User: The target is the WxcM-like protein from Arcicella, possibly just one domain of it.

Target sequence: MAKLIILPQFIDERGELTVVENLFPHNYKSVCFIKNADGFVRERESKKKSHQALICINGSVDVSVKLNGKIQTYTLSSSNQCLLLKPEEWNILDNFKNNAILLVASNENYAIGDL

Starting minibinder: MKKIKRIKLLLVNEDELEKYTKELFDSLIEDPEEEDVKEVDLGDDDIEVFNFEDAKFILIAVEEEDEE

Model: Every structure and binding outcome here is a computational estimate, and none has been measured.

User: The first trial is E18Q. Glu18, in the binder's helix, has no consistent contact with the target. What happens?

Model: Predicted affinity stays about level. Gln18 makes no lasting contact either, so the charge here probably matters little in this pose. The starting design remains the incumbent.

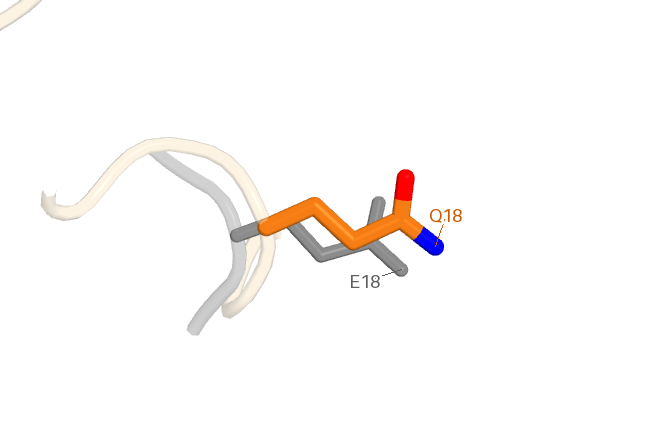
E18Q, with no target residue near enough to draw; close-ups show old side chains in gray, new ones in orange and target residues in blue. The close-ups each come from a single predicted structure, whose polar contacts are dashed; the description keeps to bonds found in a majority of the models.

User: What about K22A? This helix lysine lies against the target's Phe10, near the similarly charged Arg14.

Model: The modelled interaction is much the same, so the change is dropped. Ala22 still meets Phe10 without the repulsion, but the binder's Glu30 loses its salt bridge to Arg14. The effects may cancel, or both may be minor.

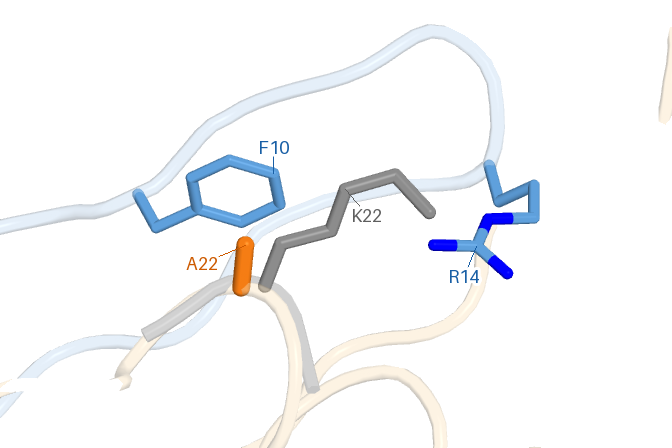
K22A beside the target's Phe10 and Arg14.

User: And I58D? Ile58, on the binder's fourth strand, pairs its backbone with the target's Val20 and nestles against Val20, Tyr28 and Val31.

Model: Predicted affinity falls, and Ile58 stays. Asp58 makes backbone bonds to Val20 and Glu21 and rests against Glu21, but all three hydrophobic contacts vanish, and contacts shift elsewhere too. The likely cost is leaving a greasy patch unfilled while bringing a carboxylate near another acid.

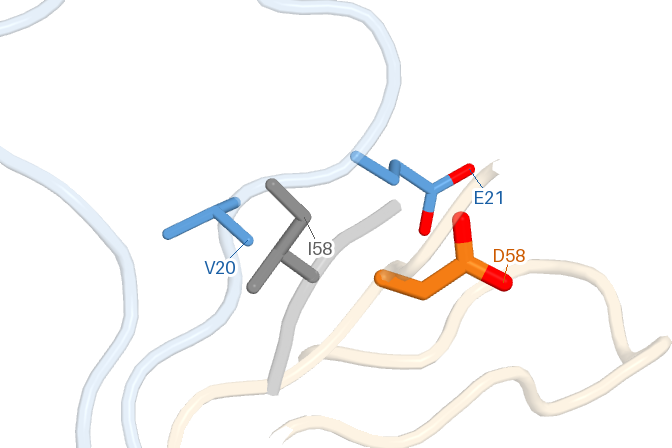
I58D with the target's Val20 and Glu21, the old binder overlaid on the new pose.

User: Take I4V with Y20K. The binder's Ile4, on its first strand, touches the target's Asn58, while Tyr20 in the helix has no regular partner.

Model: Computed binding hardly moves, and neither is kept. Val4 still reaches Asn58, and Lys20 finds no partner. The binder's Ile7 and Thr21 gain contacts while its Lys2 and Lys22 lose theirs, apparently an even trade.

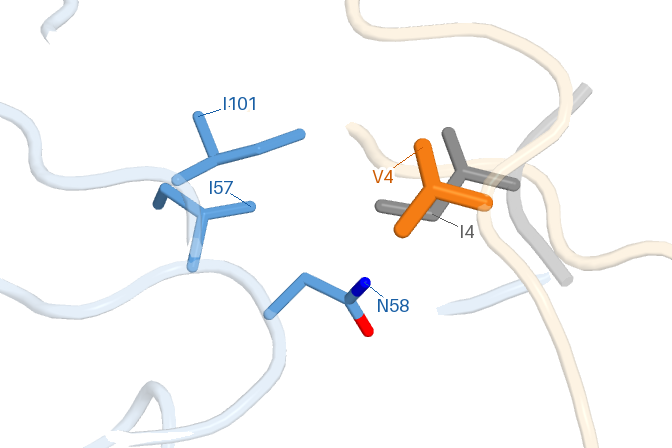
I4V near the target's Ile57, Asn58 and Ile101.

User: How does D26E fare? Asp26, in the binder's helix, forms a salt bridge with the target's Arg14.

Model: Predicted affinity is essentially unchanged. Glu26 makes the same bridge, suggesting that the flexible arginine accommodates either length of acid. The incumbent keeps Asp26.

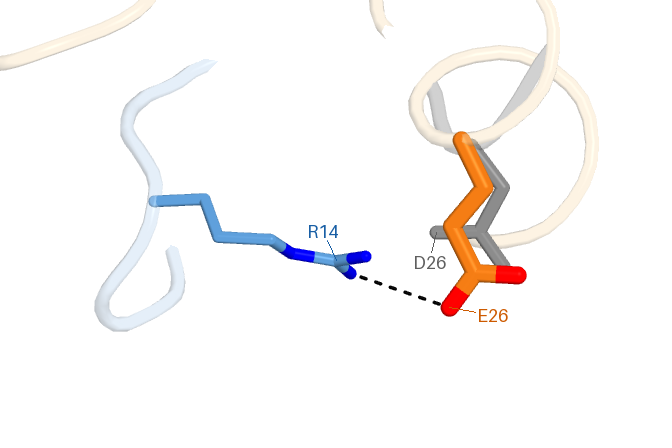
D26E and the target's Arg14.

User: Next is F25Y. This helix phenylalanine sits among the target's Phe10, Asp12, Arg14, Gly15, Glu16 and Leu17.

Model: The modelled interaction holds steady, so Phe25 stays. Tyr25 keeps those contacts except Arg14, and hydrogen-bonds to Asp12 and the backbones of Gly15 and Glu16. The binder's Lys2 loses its bridge to Glu16. The new bonds may only repay the cost of taking a hydroxyl out of water.

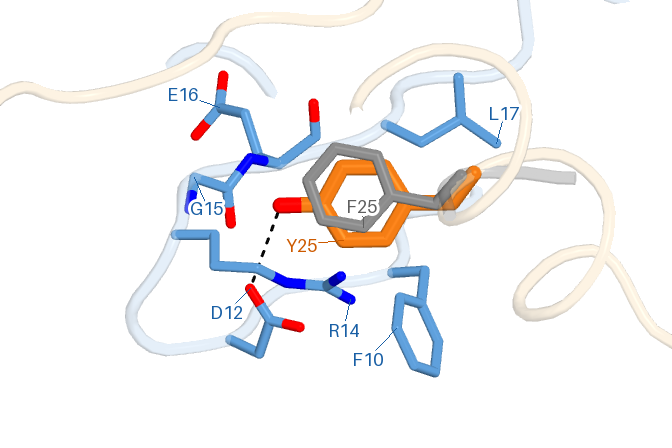
F25Y among the target's Phe10, Asp12, Arg14, Gly15, Glu16 and Leu17.

User: What does E53A do? Glu53, in a binder loop, only grazes the target's Lys29.

Model: It makes no real difference to computed binding and is set aside. Ala53 is just as peripheral, so the acid probably gains little from that lysine. Elsewhere, a backbone bond to the target's Asn22 appears and two salt bridges disappear.

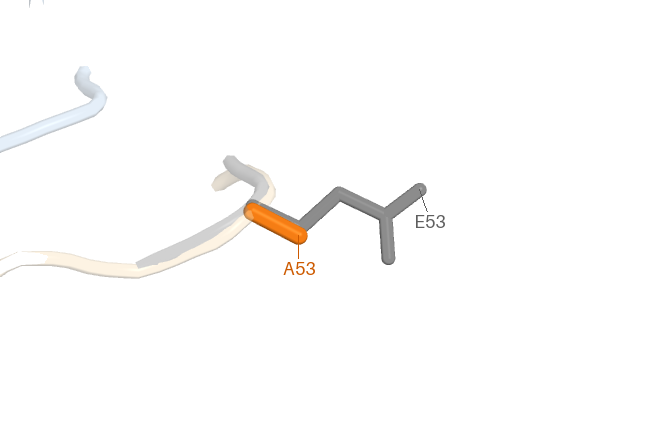
E53A, with no target residue within drawing range.

User: Consider D45Q with V49M. The binder's loop residue Asp45 bonds through its backbone to the target's Lys35 and Asn36. Val49, on the third strand, contacts the target's Cys32 and Tyr110.

Model: Predicted affinity is about the same, and the incumbent stands. Gln45 preserves the backbone bonds, while the longer Met49 also reaches the target's Ala111 and Ile112. There seems to be room here, though filling it brings no evident reward in this pair.

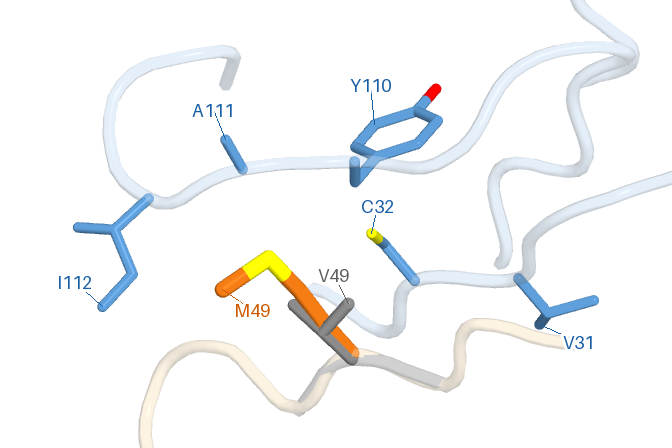
V49M with the target's Val31, Cys32, Tyr110, Ala111 and Ile112.

User: What about F57A? Phe57, on the binder's fourth strand, leans on the target's Glu21.

Model: Predicted affinity rises, and this becomes the incumbent. Ala57 still touches Glu21, which now hydrogen-bonds to the backbone of the binder's Glu16, Leu17 and Glu18, at the start of the helix. The binder's Glu18 also meets the target's Pro8, though a few contacts lapse, including Ile58's with Val20. Removing the ring plausibly lets Glu21 reach the helix end, where free backbone NH groups suit a carboxylate.

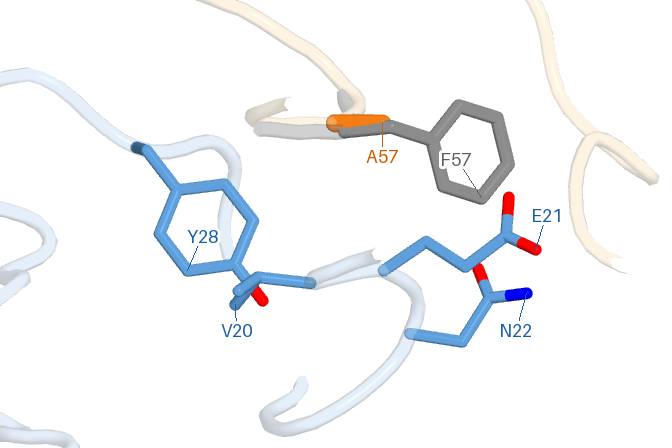
F57A near the target's Val20, Glu21, Asn22 and Tyr28.

User: Then L42F with D45S, both in one binder loop. Leu42 brushes the target's Lys35 and Ile101, and Asp45 has its backbone bonds to Lys35 and Asn36.

Model: Computed binding stays roughly where it is, so both are dropped. Phe42 remains marginal, and Ser45 keeps only the Lys35 bond. The binder's Asp44 and Asp46 lose links to the target's Asn36 and Arg42, while contacts form elsewhere, so this loop's individual bonds look negotiable.

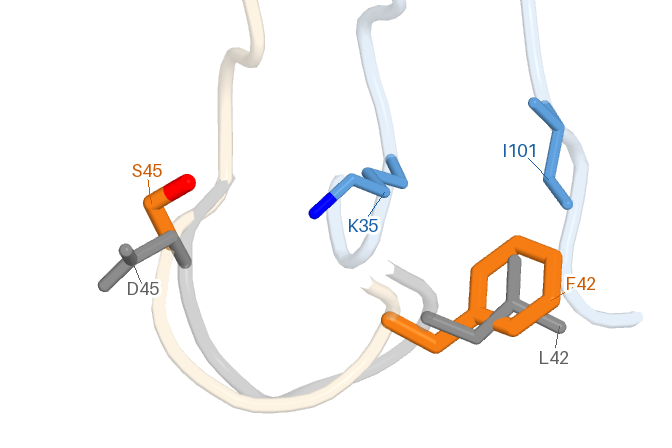
D45S and L42F near the target's Lys35 and Ile101.

User: And D41G with D54E? Both are binder loop residues: Asp41 bonds through its backbone to the target's Lys35, and Asp54 touches the target's Asn27.

Model: The modelled interaction is comparable, and neither is adopted. Gly41 keeps the bond, which needs no side chain, and Glu54 still touches Asn27. That continuity probably explains the result.

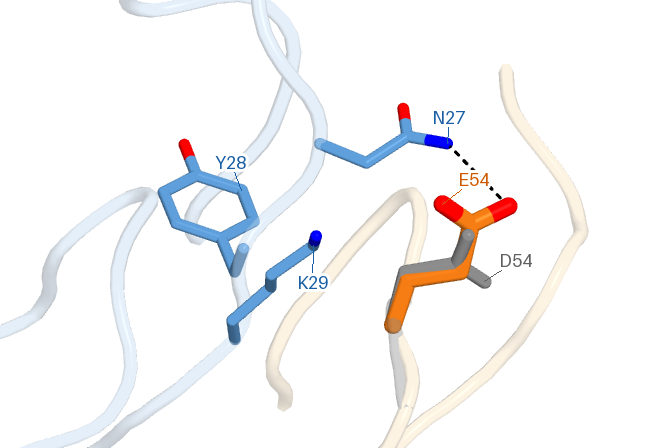
D54E beside the target's Asn27, Tyr28 and Lys29.

User: How about E48N with I60V? These binder strand residues pair their backbones with the target's Phe33 and Thr18, respectively, and Ile60 also touches the target's Leu103.

Model: Predicted affinity shows no clear shift, leaving the incumbent in place. Both pairings survive, and Val60 still reaches Leu103. The binder's Leu42 settles against the target as its neighbours lose two backbone bonds. A slightly smaller hydrophobic residue appears adequate at binder position 60.

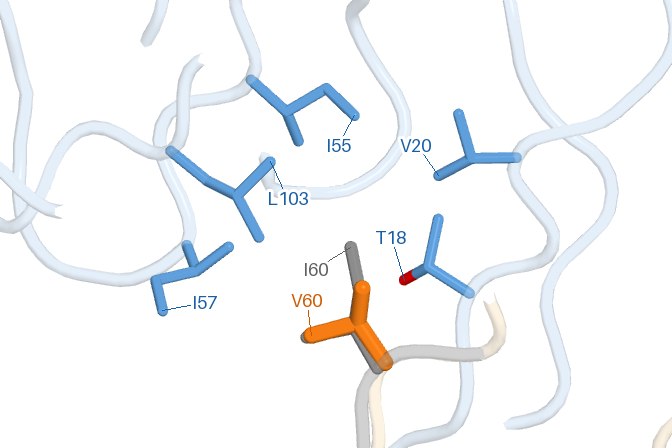
I60V among the target's Thr18, Val20, Ile55, Ile57 and Leu103.

User: Now L42F returns with K56Q. The binder's Leu42 skims the target's Lys35 and Ile101, and Lys56, on the fourth strand, skims Val20, Glu21, Asn22, Asn27 and Tyr28.

Model: Computed binding is little altered, and the pair is discarded. Both replacements stay at the fringe of the same residues, probably too loosely engaged to matter.

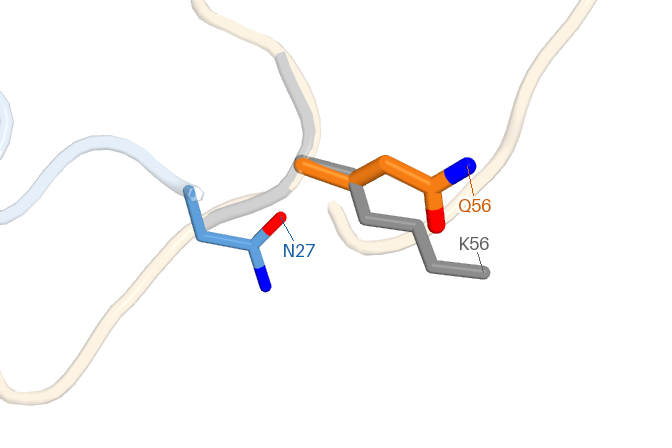
K56Q near the target's Asn27.

User: What does E18Q do on the present incumbent? The binder's Glu18 now touches the target's Pro8 and bonds through its backbone to Glu21, close to that residue's like charge.

Model: Again, predicted affinity barely budges. Gln18 keeps Pro8 but loses both the repulsion and the backbone bond, which may offset each other. Glu18 stays.

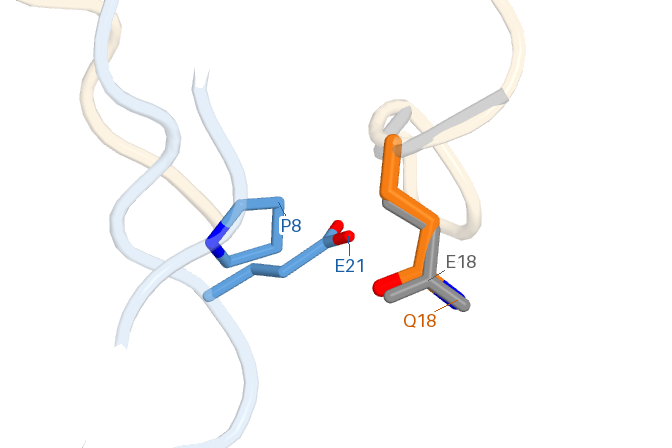
E18Q with the target's Pro8 and Glu21.

User: Take L28F with E64N. Leu28, in the binder's helix, lightly touches the target's Leu17. Glu64, on the fourth strand, pairs with the backbone of the target's Arg14, contacts Gly15 and sits near the similarly charged Glu16.

Model: The modelled interaction is neither clearly stronger nor weaker, so neither change is retained. Phe28 has no persistent contact. Asn64 keeps the pairing, sheds the repulsion, lies against Arg14 and Gly15, and bonds to the backbone of the target's Glu13. The contacts don't explain why this yields nothing.

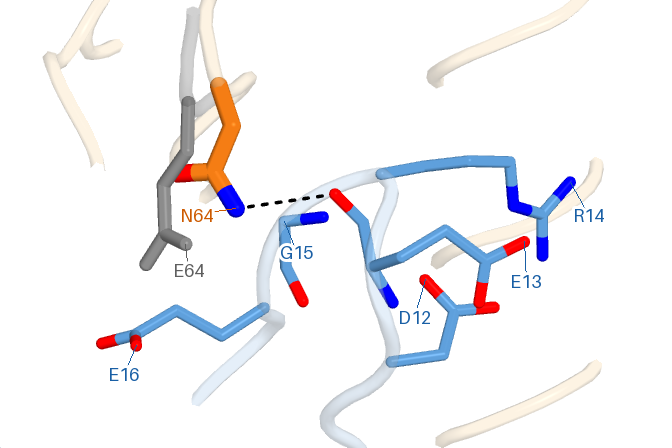
E64N beside the target's Asp12, Glu13, Arg14, Gly15 and Glu16.

User: What about D41G alone, at the binder loop residue whose backbone bonds to the target's Lys35?

Model: Predicted affinity remains similar, and Asp41 stays. Gly41 keeps the bond, although the binder's Asp46 and Ile47 lose touch with the target's Arg42. Both the Asp41 side chain and those contacts seem dispensable.

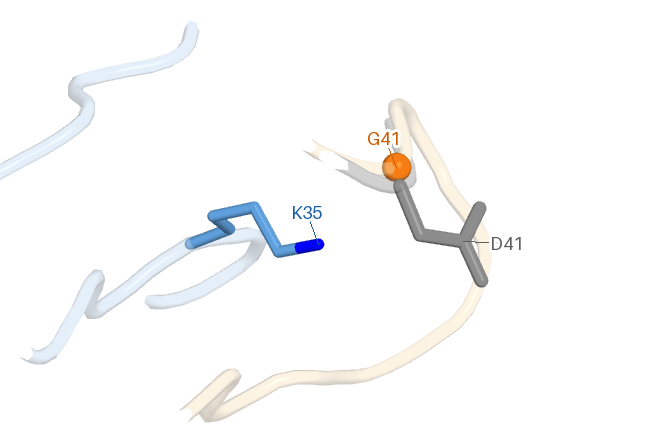
D41G and the target's Lys35.

User: Next, L9V with E64L. Leu9, on the binder's first strand, contacts the target's Val31. The binder's Glu64 pairs with Arg14 and touches Gly15, near the target's acidic Glu16.

Model: The modelled interaction gets stronger, and both changes enter the incumbent. Val9 contacts the target's Phe33 instead. Leu64 keeps the pairing and lies against Arg14 and Gly15 without the repulsion. The binder's Lys2, Ile7 and Thr21 gain contacts with the target's Glu13, Ile57 and Gln9, respectively.

Neither change is tested alone, so neither can claim the credit. Asn64 also removes the charge without a gain in its trial, so a better nonpolar fit at one or both positions is a likelier explanation than charge alone.

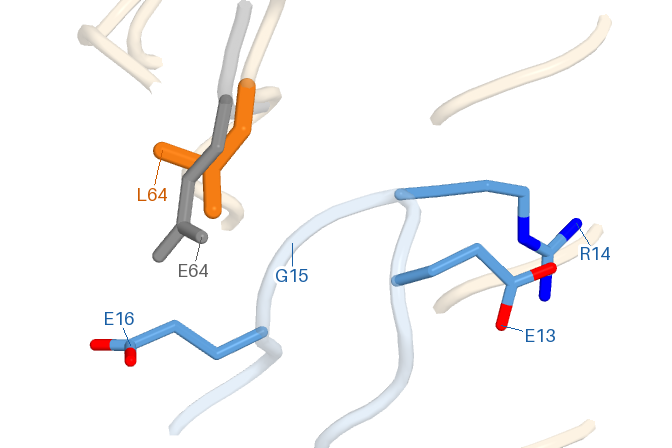
E64L with the target's Glu13, Arg14, Gly15 and Glu16.

User: And D54E alone? In the incumbent, this binder loop aspartate touches and hydrogen-bonds to the target's Asn27.

Model: Computed binding is practically level, so Asp54 remains. Glu54 preserves both interactions and extends to the target's Lys29, an extra contact that is perhaps too exposed to add much.

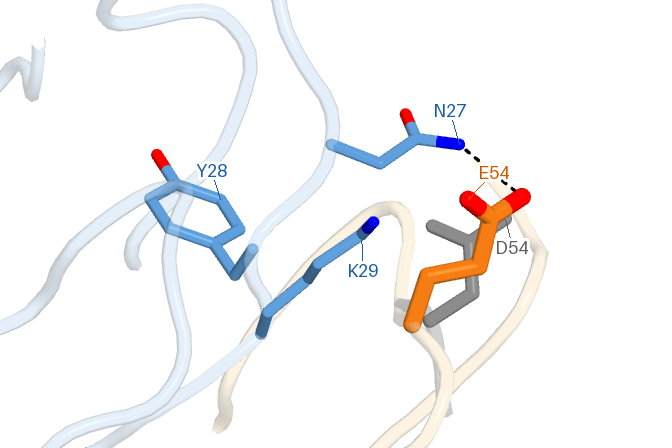
D54E near the target's Asn27, Tyr28 and Lys29.

User: What about E18Q with T21A, both in the binder's helix? Glu18 has its contacts with the target's Pro8 and Glu21, and Thr21 rests against the target's Gln9, Phe10 and Leu17.

Model: Predicted affinity stays about the same, and the pair is not kept. Gln18 retains only Pro8, while Ala21 just grazes the target's Phe10, Leu17 and Val19. Thr21's contacts may be modest contributors, though the paired change clouds that inference.

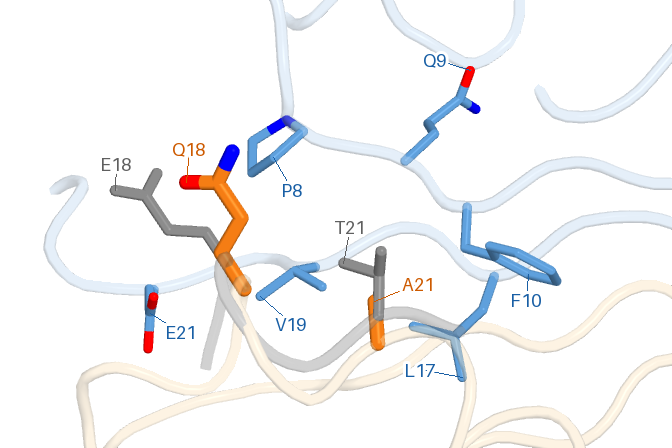
T21A and E18Q with the target's Pro8, Gln9, Phe10, Leu17, Val19 and Glu21.

User: Which design comes out best, and what does this target want?

Model: The best carries F57A, L9V and E64L. Its predicted affinity is far higher than the starting design's, and its interface is modelled with confidence.

Final sequence: MKKIKRIKVLLVNEDELEKYTKELFDSLIEDPEEEDVKEVDLGDDDIEVFNFEDAKAILIAVELEDEE

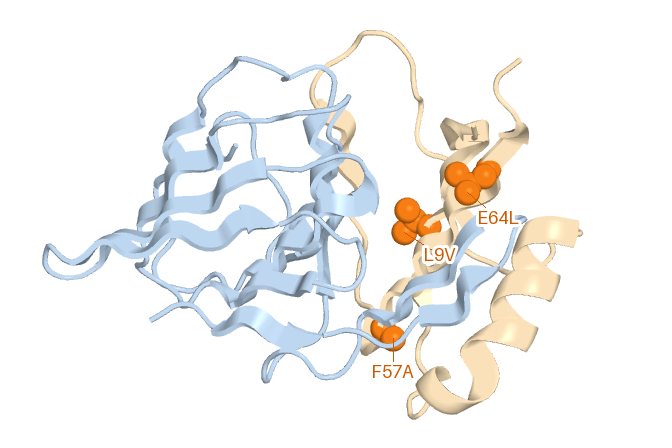
The final complex, with the target in pale blue, the binder in pale orange and the side chains that differ from the start as orange spheres.

The predictions favor a binder that pairs backbones along two stretches of the target. Binder positions 46 to 55 follow the target from Lys35 to Tyr28, and positions 58 to 64 follow it from Val20 to Arg14.

Around that framework, they favor hydrophobic side chains: Ile58 against the target's Tyr28 and Val31, isoleucine or valine at 60 against Leu103, and valine or methionine at 49 against Cys32 and Tyr110. The binder's Phe50 and Phe52 also contact the target, but are never varied. On the helix, either aromatic tried at 25 fits beside the target's Phe10 and Leu17, and either acid at 26 meets Arg14.

The predicted gains come from a small residue at binder position 57, apparently making room for the target's Glu21 to bond to the helix backbone, and from Val9 and Leu64 together. They argue against a bulky ring at 57 and an acid at 58, and suggest expecting little from fringe substitutions or from extra hydrogen bonds alone.